User: The target is the dinitrogenase iron-molybdenum cofactor protein from Eubacteriales.

Target sequence: MKIAVTYENEQIFQHFGHCEAFKVYEVENSKVLSSQVVGTGGSGHEALAVFLKNLGVETLICGGIGGGARTALAQAGIELYPGASGNADEAVDALLKGNLAYDPDTMCNHHHEGGEHSCHGHGGSCSH

Starting antibody Fv, numbered sequentially along each chain: VH: QVQLVQSGAEVKKPGASVKVSCKASGYNITRYGTNWMRQAPGQGLEWMGWIKLSLGQTKYADKFQGRVTFTLDTSISTAYMELSRLRSDDTAVYYCARGGGAASQDPAYWGQGTLVTVSS VL: DVVMTQSPLSLPVTLGQPASISCRSSQSLLLSSGNSALHWYLQKPGQSPQLLIYKASNRASGVPDRFSGSGSGTDFTLKISRVEAEDVGVYYCMQNLNMRATFGQGTKLEIK

Modelled complex:
Amino acid sequence: MKIAVTYENEQIFQHFGHCEAFKVYEVENSKVLSSQVVGTGGSGHEALAVFLKNLGVETLICGGIGGGARTALAQAGIELYPGASGNADEAVDALLKGNLAYDPDTMCNHHHEGGEHSCHGHGGSCSH
Amino acid sequence: QVQLVQSGAEVKKPGASVKVSCKASGYNITRYGTNWMRQAPGQGLEWMGWIKLSLGQTKYADKFQGRVTFTLDTSISTAYMELSRLRSDDTAVYYCARGGGAASQDPAYWGQGTLVTVSS
Amino acid sequence: DVVMTQSPLSLPVTLGQPASISCRSSQSLLLSSGNSALHWYLQKPGQSPQLLIYKASNRASGVPDRFSGSGSGTDFTLKISRVEAEDVGVYYCMQNLNMRATFGQGTKLEIK
């Protein structure tokens, strides 16, 4: 299986829609076999979701994320672990060990992308 | 409608094993984690762990590590909890539960419970 | 292990009066998202537990607005603005930081 992390300088990048790179991990039997950093060439949640789907990514770890991105990732069949922070490699290891701190109810924060969007409710989506 | 239906009550002797089933309907069992809890008579809730097929993962509470196994049979939408080397203090009602959303781990939909009695 | 401590453990309340239940964790439950990994459950007599509040302050679907949750980090409170007969049962807080869960001891709410 393939796990991706929104990535900058060894860290989880905190703004999904502005993400310029992912670190993609090839995982088998809960072990990382290989990893590589791939540049996105652009931004925007729909383009990034298609990009991840085309890489065969099944799971994404990220920081902050908006409702449009959540919807696009769900449509791409990508399982989302949002509201994480810190070292990307450590986050993947924590996910595989079942120790990751993350928040599926992460509130959206896209002040510089036009208006604030919020996610409400358990398992709900942002209005944007 | 989301529904979790558990197997019936069981009586076991110390040293035996028990396997409790949890049949899911109204959702795809492969997309959601299944939590297991128990409650001894007159006592509080105790988390036993969870299983999530999408990551091929199980997490067991430390107290149960080495004695409990969670499995799924996706062909019949059924989760299983097996507890081995039973003791009298394993007498409890056992619950399965699903989170509110696909990535949520806080139990939102609960089965009806399965009483397991361990007595000599 | 994160230890969850509830108080009081027994809470007799007069119908129509407010009730308040405290939950304290042995370590911070604060996530980088700003939410806290703290949830509240009610187990009515003879029933399975039901989710009331998730992430400290969010009411689950179908939960009356007389229930509210507050707090962050280590100290949390569940409030019932006006207790009704149907609110009788045992209330539990639960943390699930780092994909592992622990419950508080429970608070038995009963009508006096």

Reply: All structures and binding effects discussed here are computed, not measured.

User: What does light-chain S33H do?

Reply: Predicted affinity decreases sharply. In CDR-L1, Ser33 hydrogen-bonds to target Asp103 and rests against it and Thr106. The mutant has no reliable pose, perhaps because histidine is too bulky here.

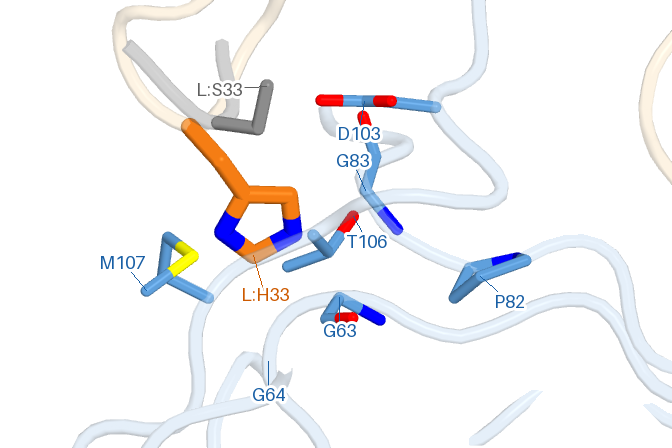
Light-chain S33H is overlaid on the earlier pose near target Asp103 and Thr106, with the old side chain gray, the new one orange and target residues blue. Each close-up shows one of several predicted models, with close polar atoms joined by dashes; a bond that most other predictions lack is treated as absent in the text.

User: And heavy-chain K52Y?

Reply: It is strongly disfavored by the calculation. Lys52 in CDR-H2 forms a salt bridge with target Glu79 and a hydrogen bond to Tyr81. Tyrosine cannot supply that positive charge, which may explain why no convincing pose emerges.

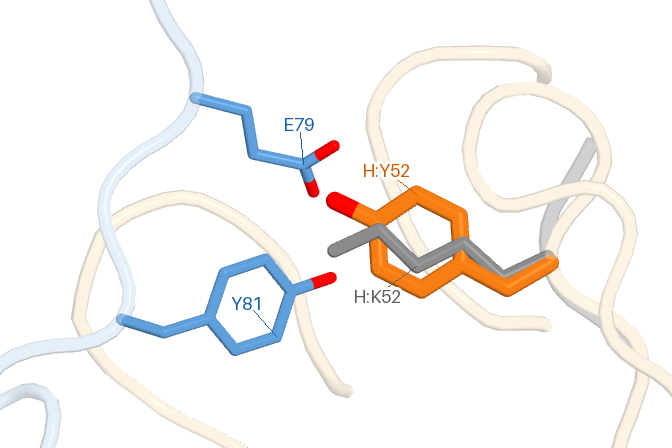
Heavy-chain K52Y is overlaid on the earlier pose beside target Glu79 and Tyr81.

User: What about heavy-chain A102W together with D106L?

Reply: This CDR-H3 pair is predicted to be beneficial, and the mutant becomes the current lead. Ala102 only grazes target Glu79, whereas tryptophan lies against both Gly77 and Glu79. Leu106 makes no steady contact but removes a negative charge near target Asp105. The pose shifts, bringing heavy-chain Trp50 and Lys59 against target Gly98. Added packing and reduced repulsion could both help, but their contributions cannot be separated.

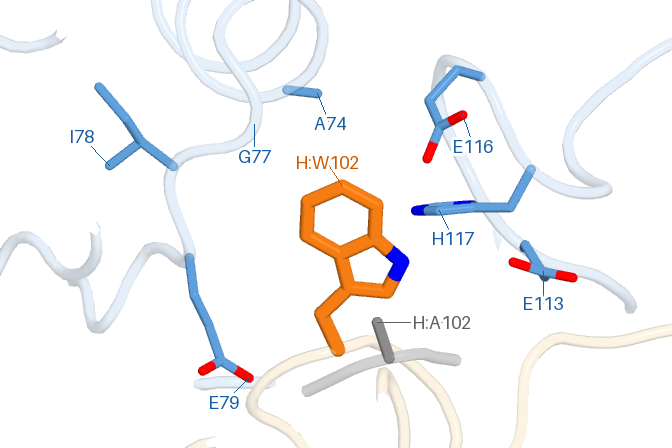
Heavy-chain A102W is shown with target Gly77, Ile78 and Glu79.

User: How do heavy-chain L55I and light-chain S32L fare together?

Reply: Computed binding goes down steeply. Heavy-chain Leu55 sits against target Tyr81 and Leu95, while light-chain Ser32 hydrogen-bonds to target Ser85 and the Gly83 backbone. The mutant cannot be placed reliably. Altered branching, the lost hydroxyl or both could be responsible.

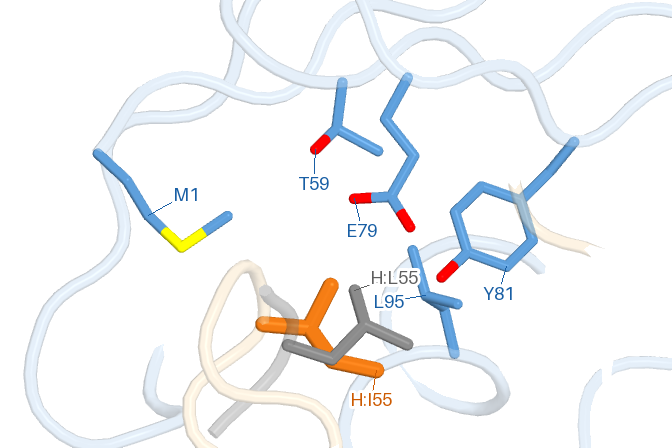
Heavy-chain L55I is shown with target Met1, Tyr81 and Leu95.

User: What happens with heavy-chain Q57N?

Reply: Predicted affinity decreases. Gln57 in CDR-H2 hydrogen-bonds to the backbones of target Leu95 and Leu96 and packs against the latter. The shorter asparagine keeps only the Leu96 hydrogen bond, and the shifted pose loses light-chain packing at target Asp103 and Met107.

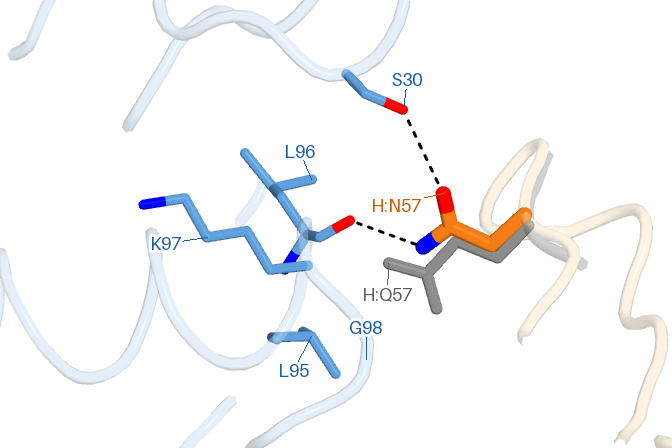
Heavy-chain Q57N appears beside target Leu95, Leu96 and Lys97.

User: And light-chain N98G?

Reply: This mutant is far less likely to bind, by the model. Asn98 in CDR-L3 rests on target Asn99; glycine merely brushes that loop, and the pose moves. Removing the side chain probably costs packing and may loosen CDR-L3.

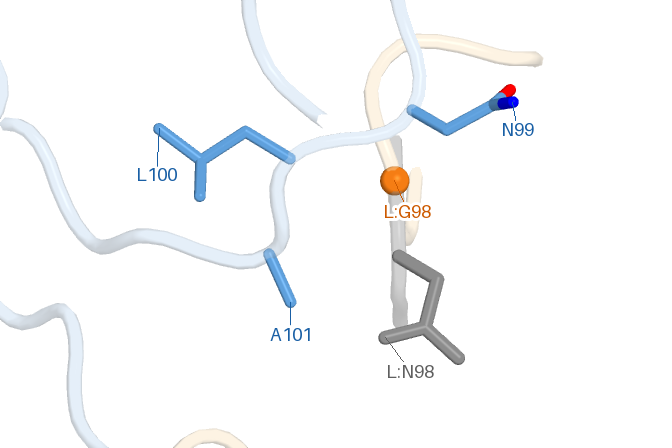
Light-chain N98G is shown with target Asn99, Leu100 and Ala101.

User: What does heavy-chain Y109E do?

Reply: It is predicted to be deleterious. Tyr109 in CDR-H3 only skims target His110 and His111, and glutamate holds no steady contact. The pose shifts, and light-chain Tyr54 leaves target Met107, so the effect may be indirect.

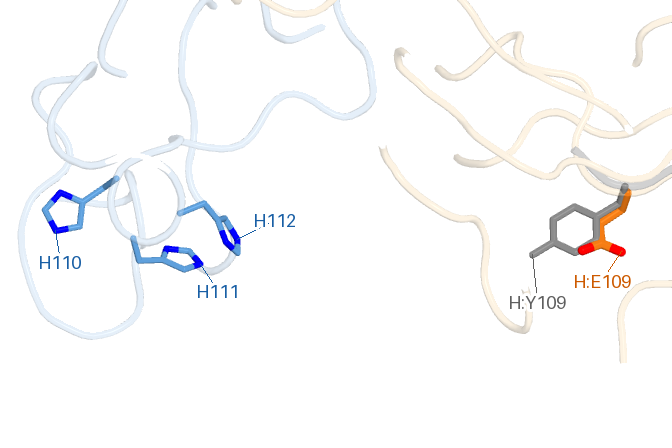
Heavy-chain Y109E appears near target His110, His111 and His112.

User: How about heavy-chain S54R?

Reply: Computed binding goes up, making this the current lead. Ser54 in CDR-H2 hydrogen-bonds to target Glu79, while the longer arginine reaches the Glu58 backbone. Heavy-chain Arg31 also gains a hydrogen bond to the target Gly77 backbone, and heavy-chain Leu55 meets target Met1, though some CDR-L1 packing is lost. A positive charge plausibly suits this acidic patch.

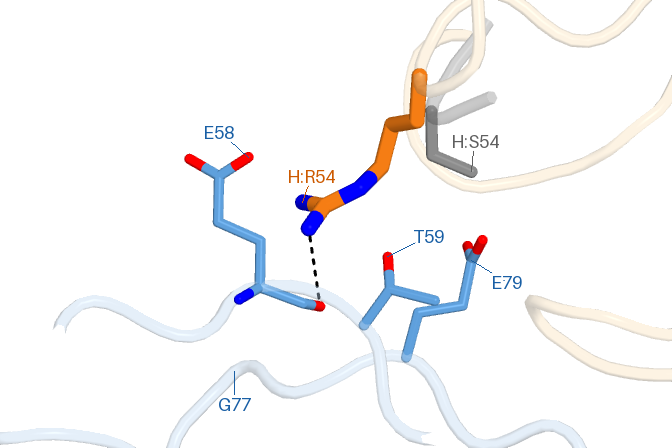
Heavy-chain S54R is shown with target Glu58 and Glu79.

User: What about light-chain S33D?

Reply: The calculation strongly disfavors it. Serine's hydrogen-bonding partner is target Asp103, which another carboxylate would probably repel, and no dependable pose results. Together with the histidine mutant, this suggests a need for a small, uncharged donor.

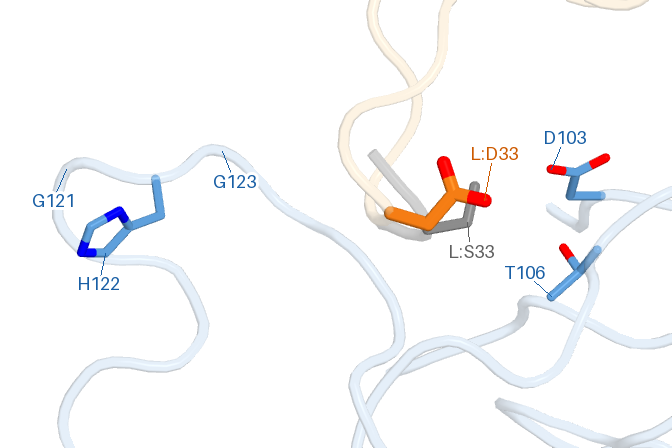
Light-chain S33D appears with target Asp103 and Thr106.

User: And heavy-chain R54K?

Reply: The edit is predicted to be neutral, so arginine stays. Lysine keeps the hydrogen bond to the target Glu58 backbone and packs against that residue, with gains and losses elsewhere. Either long, positive side chain seems to serve.

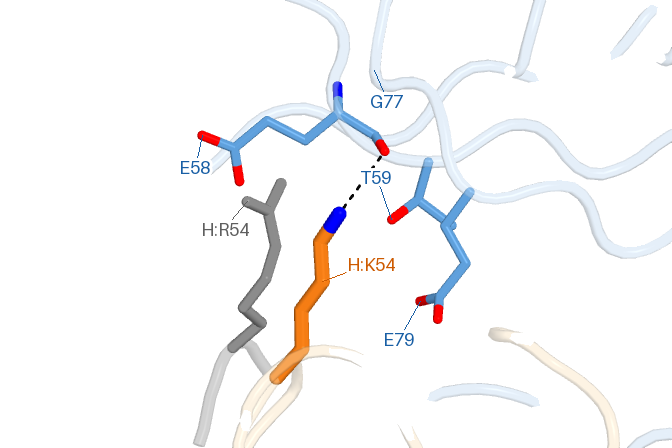
Heavy-chain R54K is shown beside target Glu58 and Glu79.

User: What does heavy-chain G33Y do?

Reply: Predicted affinity increases, and this mutant becomes the current lead. Gly33 in CDR-H1 has no stable contact, whereas tyrosine hydrogen-bonds to target Tyr81, apparently spanning a gap. Heavy-chain Arg31 gains a salt bridge with target Glu79, although heavy-chain Arg54 loses its bond to the target Glu58 backbone.

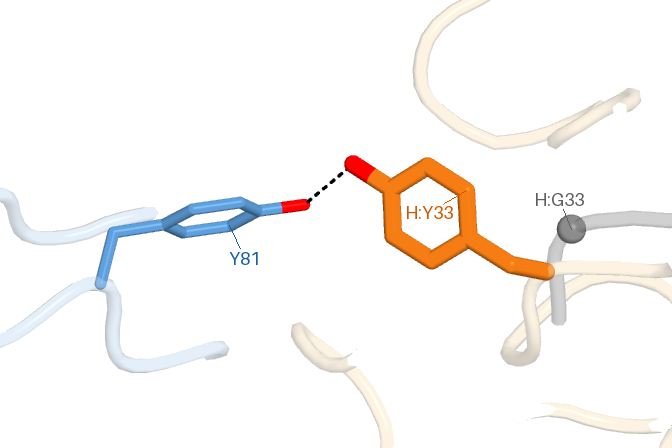
Heavy-chain G33Y is shown with target Tyr81.

User: How does heavy-chain Q57N fare in this background?

Reply: Computed binding is about unchanged, and glutamine stays. The pose shifts and packing against target Leu96 is lost, but asparagine now keeps the backbone hydrogen bonds to both Leu95 and Leu96. That may be why the same edit is tolerated here and costly earlier.

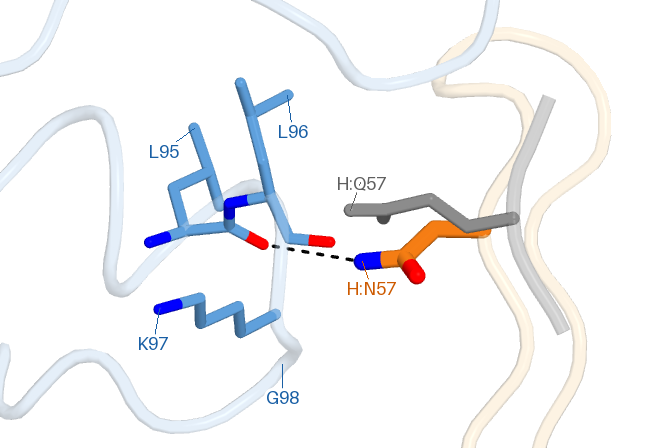
Heavy-chain Q57N appears with target Leu95 through Gly98.

User: And light-chain N98Q?

Reply: The calculation neither favors nor disfavors it, so it is not kept. Glutamine retains the packing on target Asn99, bonds to its backbone and extends to Leu100 and Ala101. Light-chain Ser32 loses its hydrogen bond to target Ser85, possibly offsetting those gains.

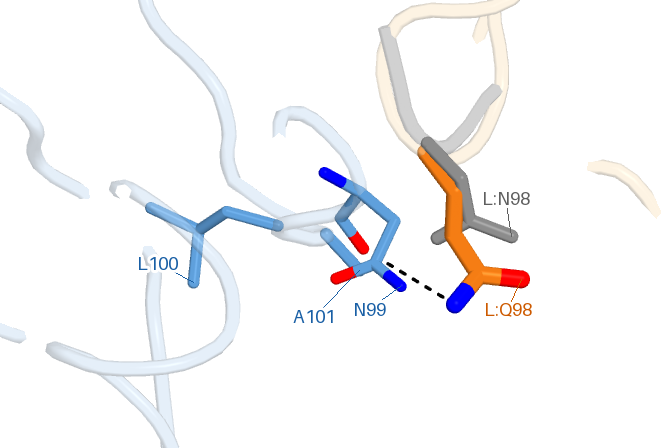
Light-chain N98Q is shown beside target Asn99, Leu100 and Ala101.

User: What about light-chain R59Q?

Reply: Predicted affinity holds about level, and the current lead stands. Neither residue at this CDR-L2 position makes lasting contact with the target.

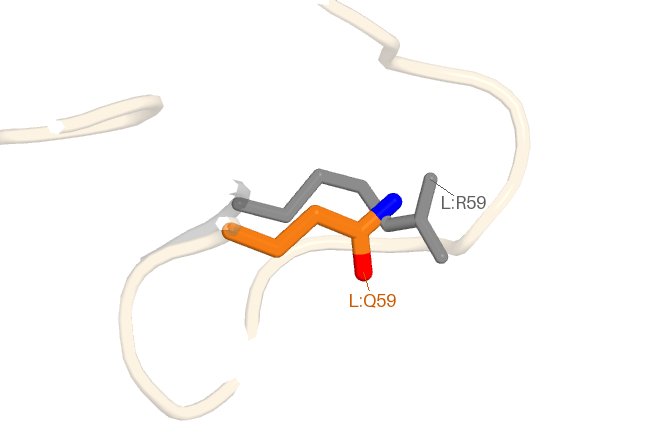
Light-chain R59Q is shown with no target residue near enough to draw.

User: What happens with light-chain N58D?

Reply: The mutant is less likely to bind, by the model. Asn58 in CDR-L2 hardly reaches target Ser125, and aspartate has no steady contact. Among other changes, heavy-chain Ser104 and Leu106 lose contact with target Asp105. Extra negative charge may be unwelcome facing an acidic surface, but the local contacts do not settle the cause.

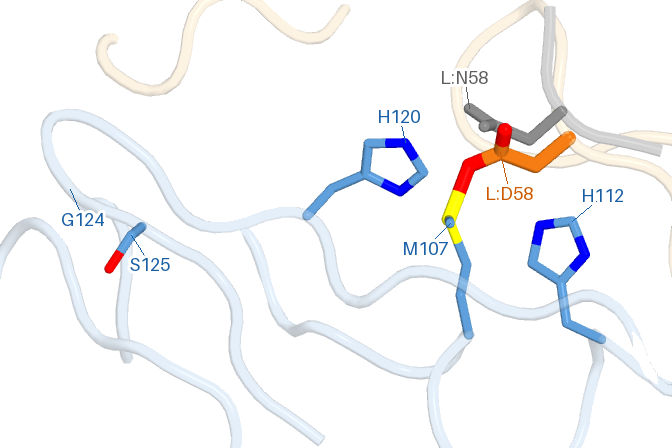
Light-chain N58D appears with target Met107 and Ser125.

User: And heavy-chain A103S combined with light-chain N98Q?

Reply: The pair is predicted to be neutral and is not carried forward. In CDR-H3, Ser103 keeps alanine's packing on target Tyr81 and its backbone hydrogen bond to Tyr102, adding a bond to the target Leu80 backbone. Light-chain Gln98 again spreads along target Asn99 to Ala101. However, the heavy chain loses a salt bridge to target Glu58 and contacts with Asp105, so the changes may cancel.

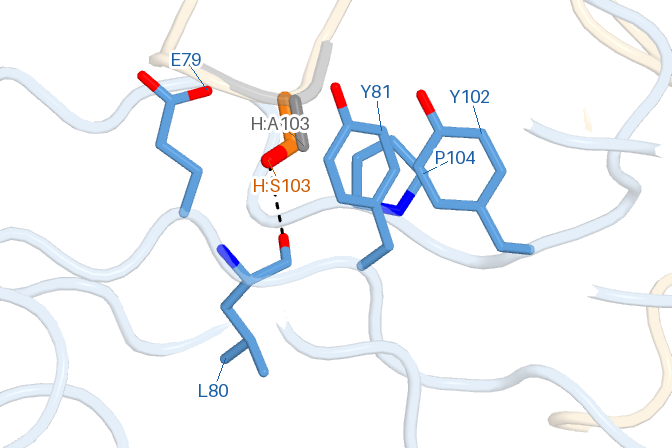
Heavy-chain A103S is shown with target Leu80, Tyr81 and Tyr102.

User: Which design ranks highest overall?

Reply: The one carrying heavy-chain G33Y, S54R, A102W and D106L, whose predicted binding is far better than the start's.

Its sequence: VH: QVQLVQSGAEVKKPGASVKVSCKASGYNITRYYTNWMRQAPGQGLEWMGWIKLRLGQTKYADKFQGRVTFTLDTSISTAYMELSRLRSDDTAVYYCARGGGWASQLPAYWGQGTLVTVSS VL: DVVMTQSPLSLPVTLGQPASISCRSSQSLLLSSGNSALHWYLQKPGQSPQLLIYKASNRASGVPDRFSGSGSGTDFTLKISRVEAEDVGVYYCMQNLNMRATFGQGTKLEIK

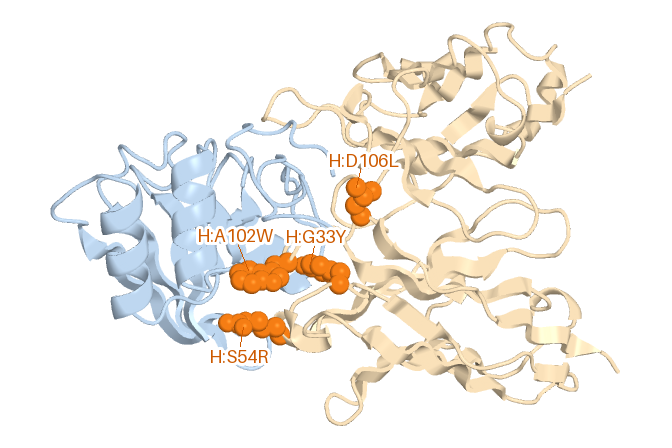
The final complex shows the target in pale blue and the binder in pale orange, with side chains that differ from the start as orange spheres.

User: What does this target want from a binder?

Reply: The predictions favor positive side chains at heavy-chain 52 and 54, facing target Glu79 and Glu58, and a tyrosine at heavy-chain 33 reaching target Tyr81. They also favor heavy-chain Trp102 against target Gly77 to Glu79, paired with uncharged heavy-chain Leu106 near target Asp105. Heavy-chain 57 appears to need an amide that reaches the backbones of both target Leu95 and Leu96.

On the light chain, they favor a small serine at 33 beside target Asp103, and asparagine or glutamine at 98 against target Asn99.

They disfavor bulk or negative charge at light-chain 33, glycine at light-chain 98, tyrosine at heavy-chain 52, acids at heavy-chain 109 or light-chain 58, and heavy-chain L55I combined with light-chain S32L. Extra local contacts alone do not ensure better computed binding.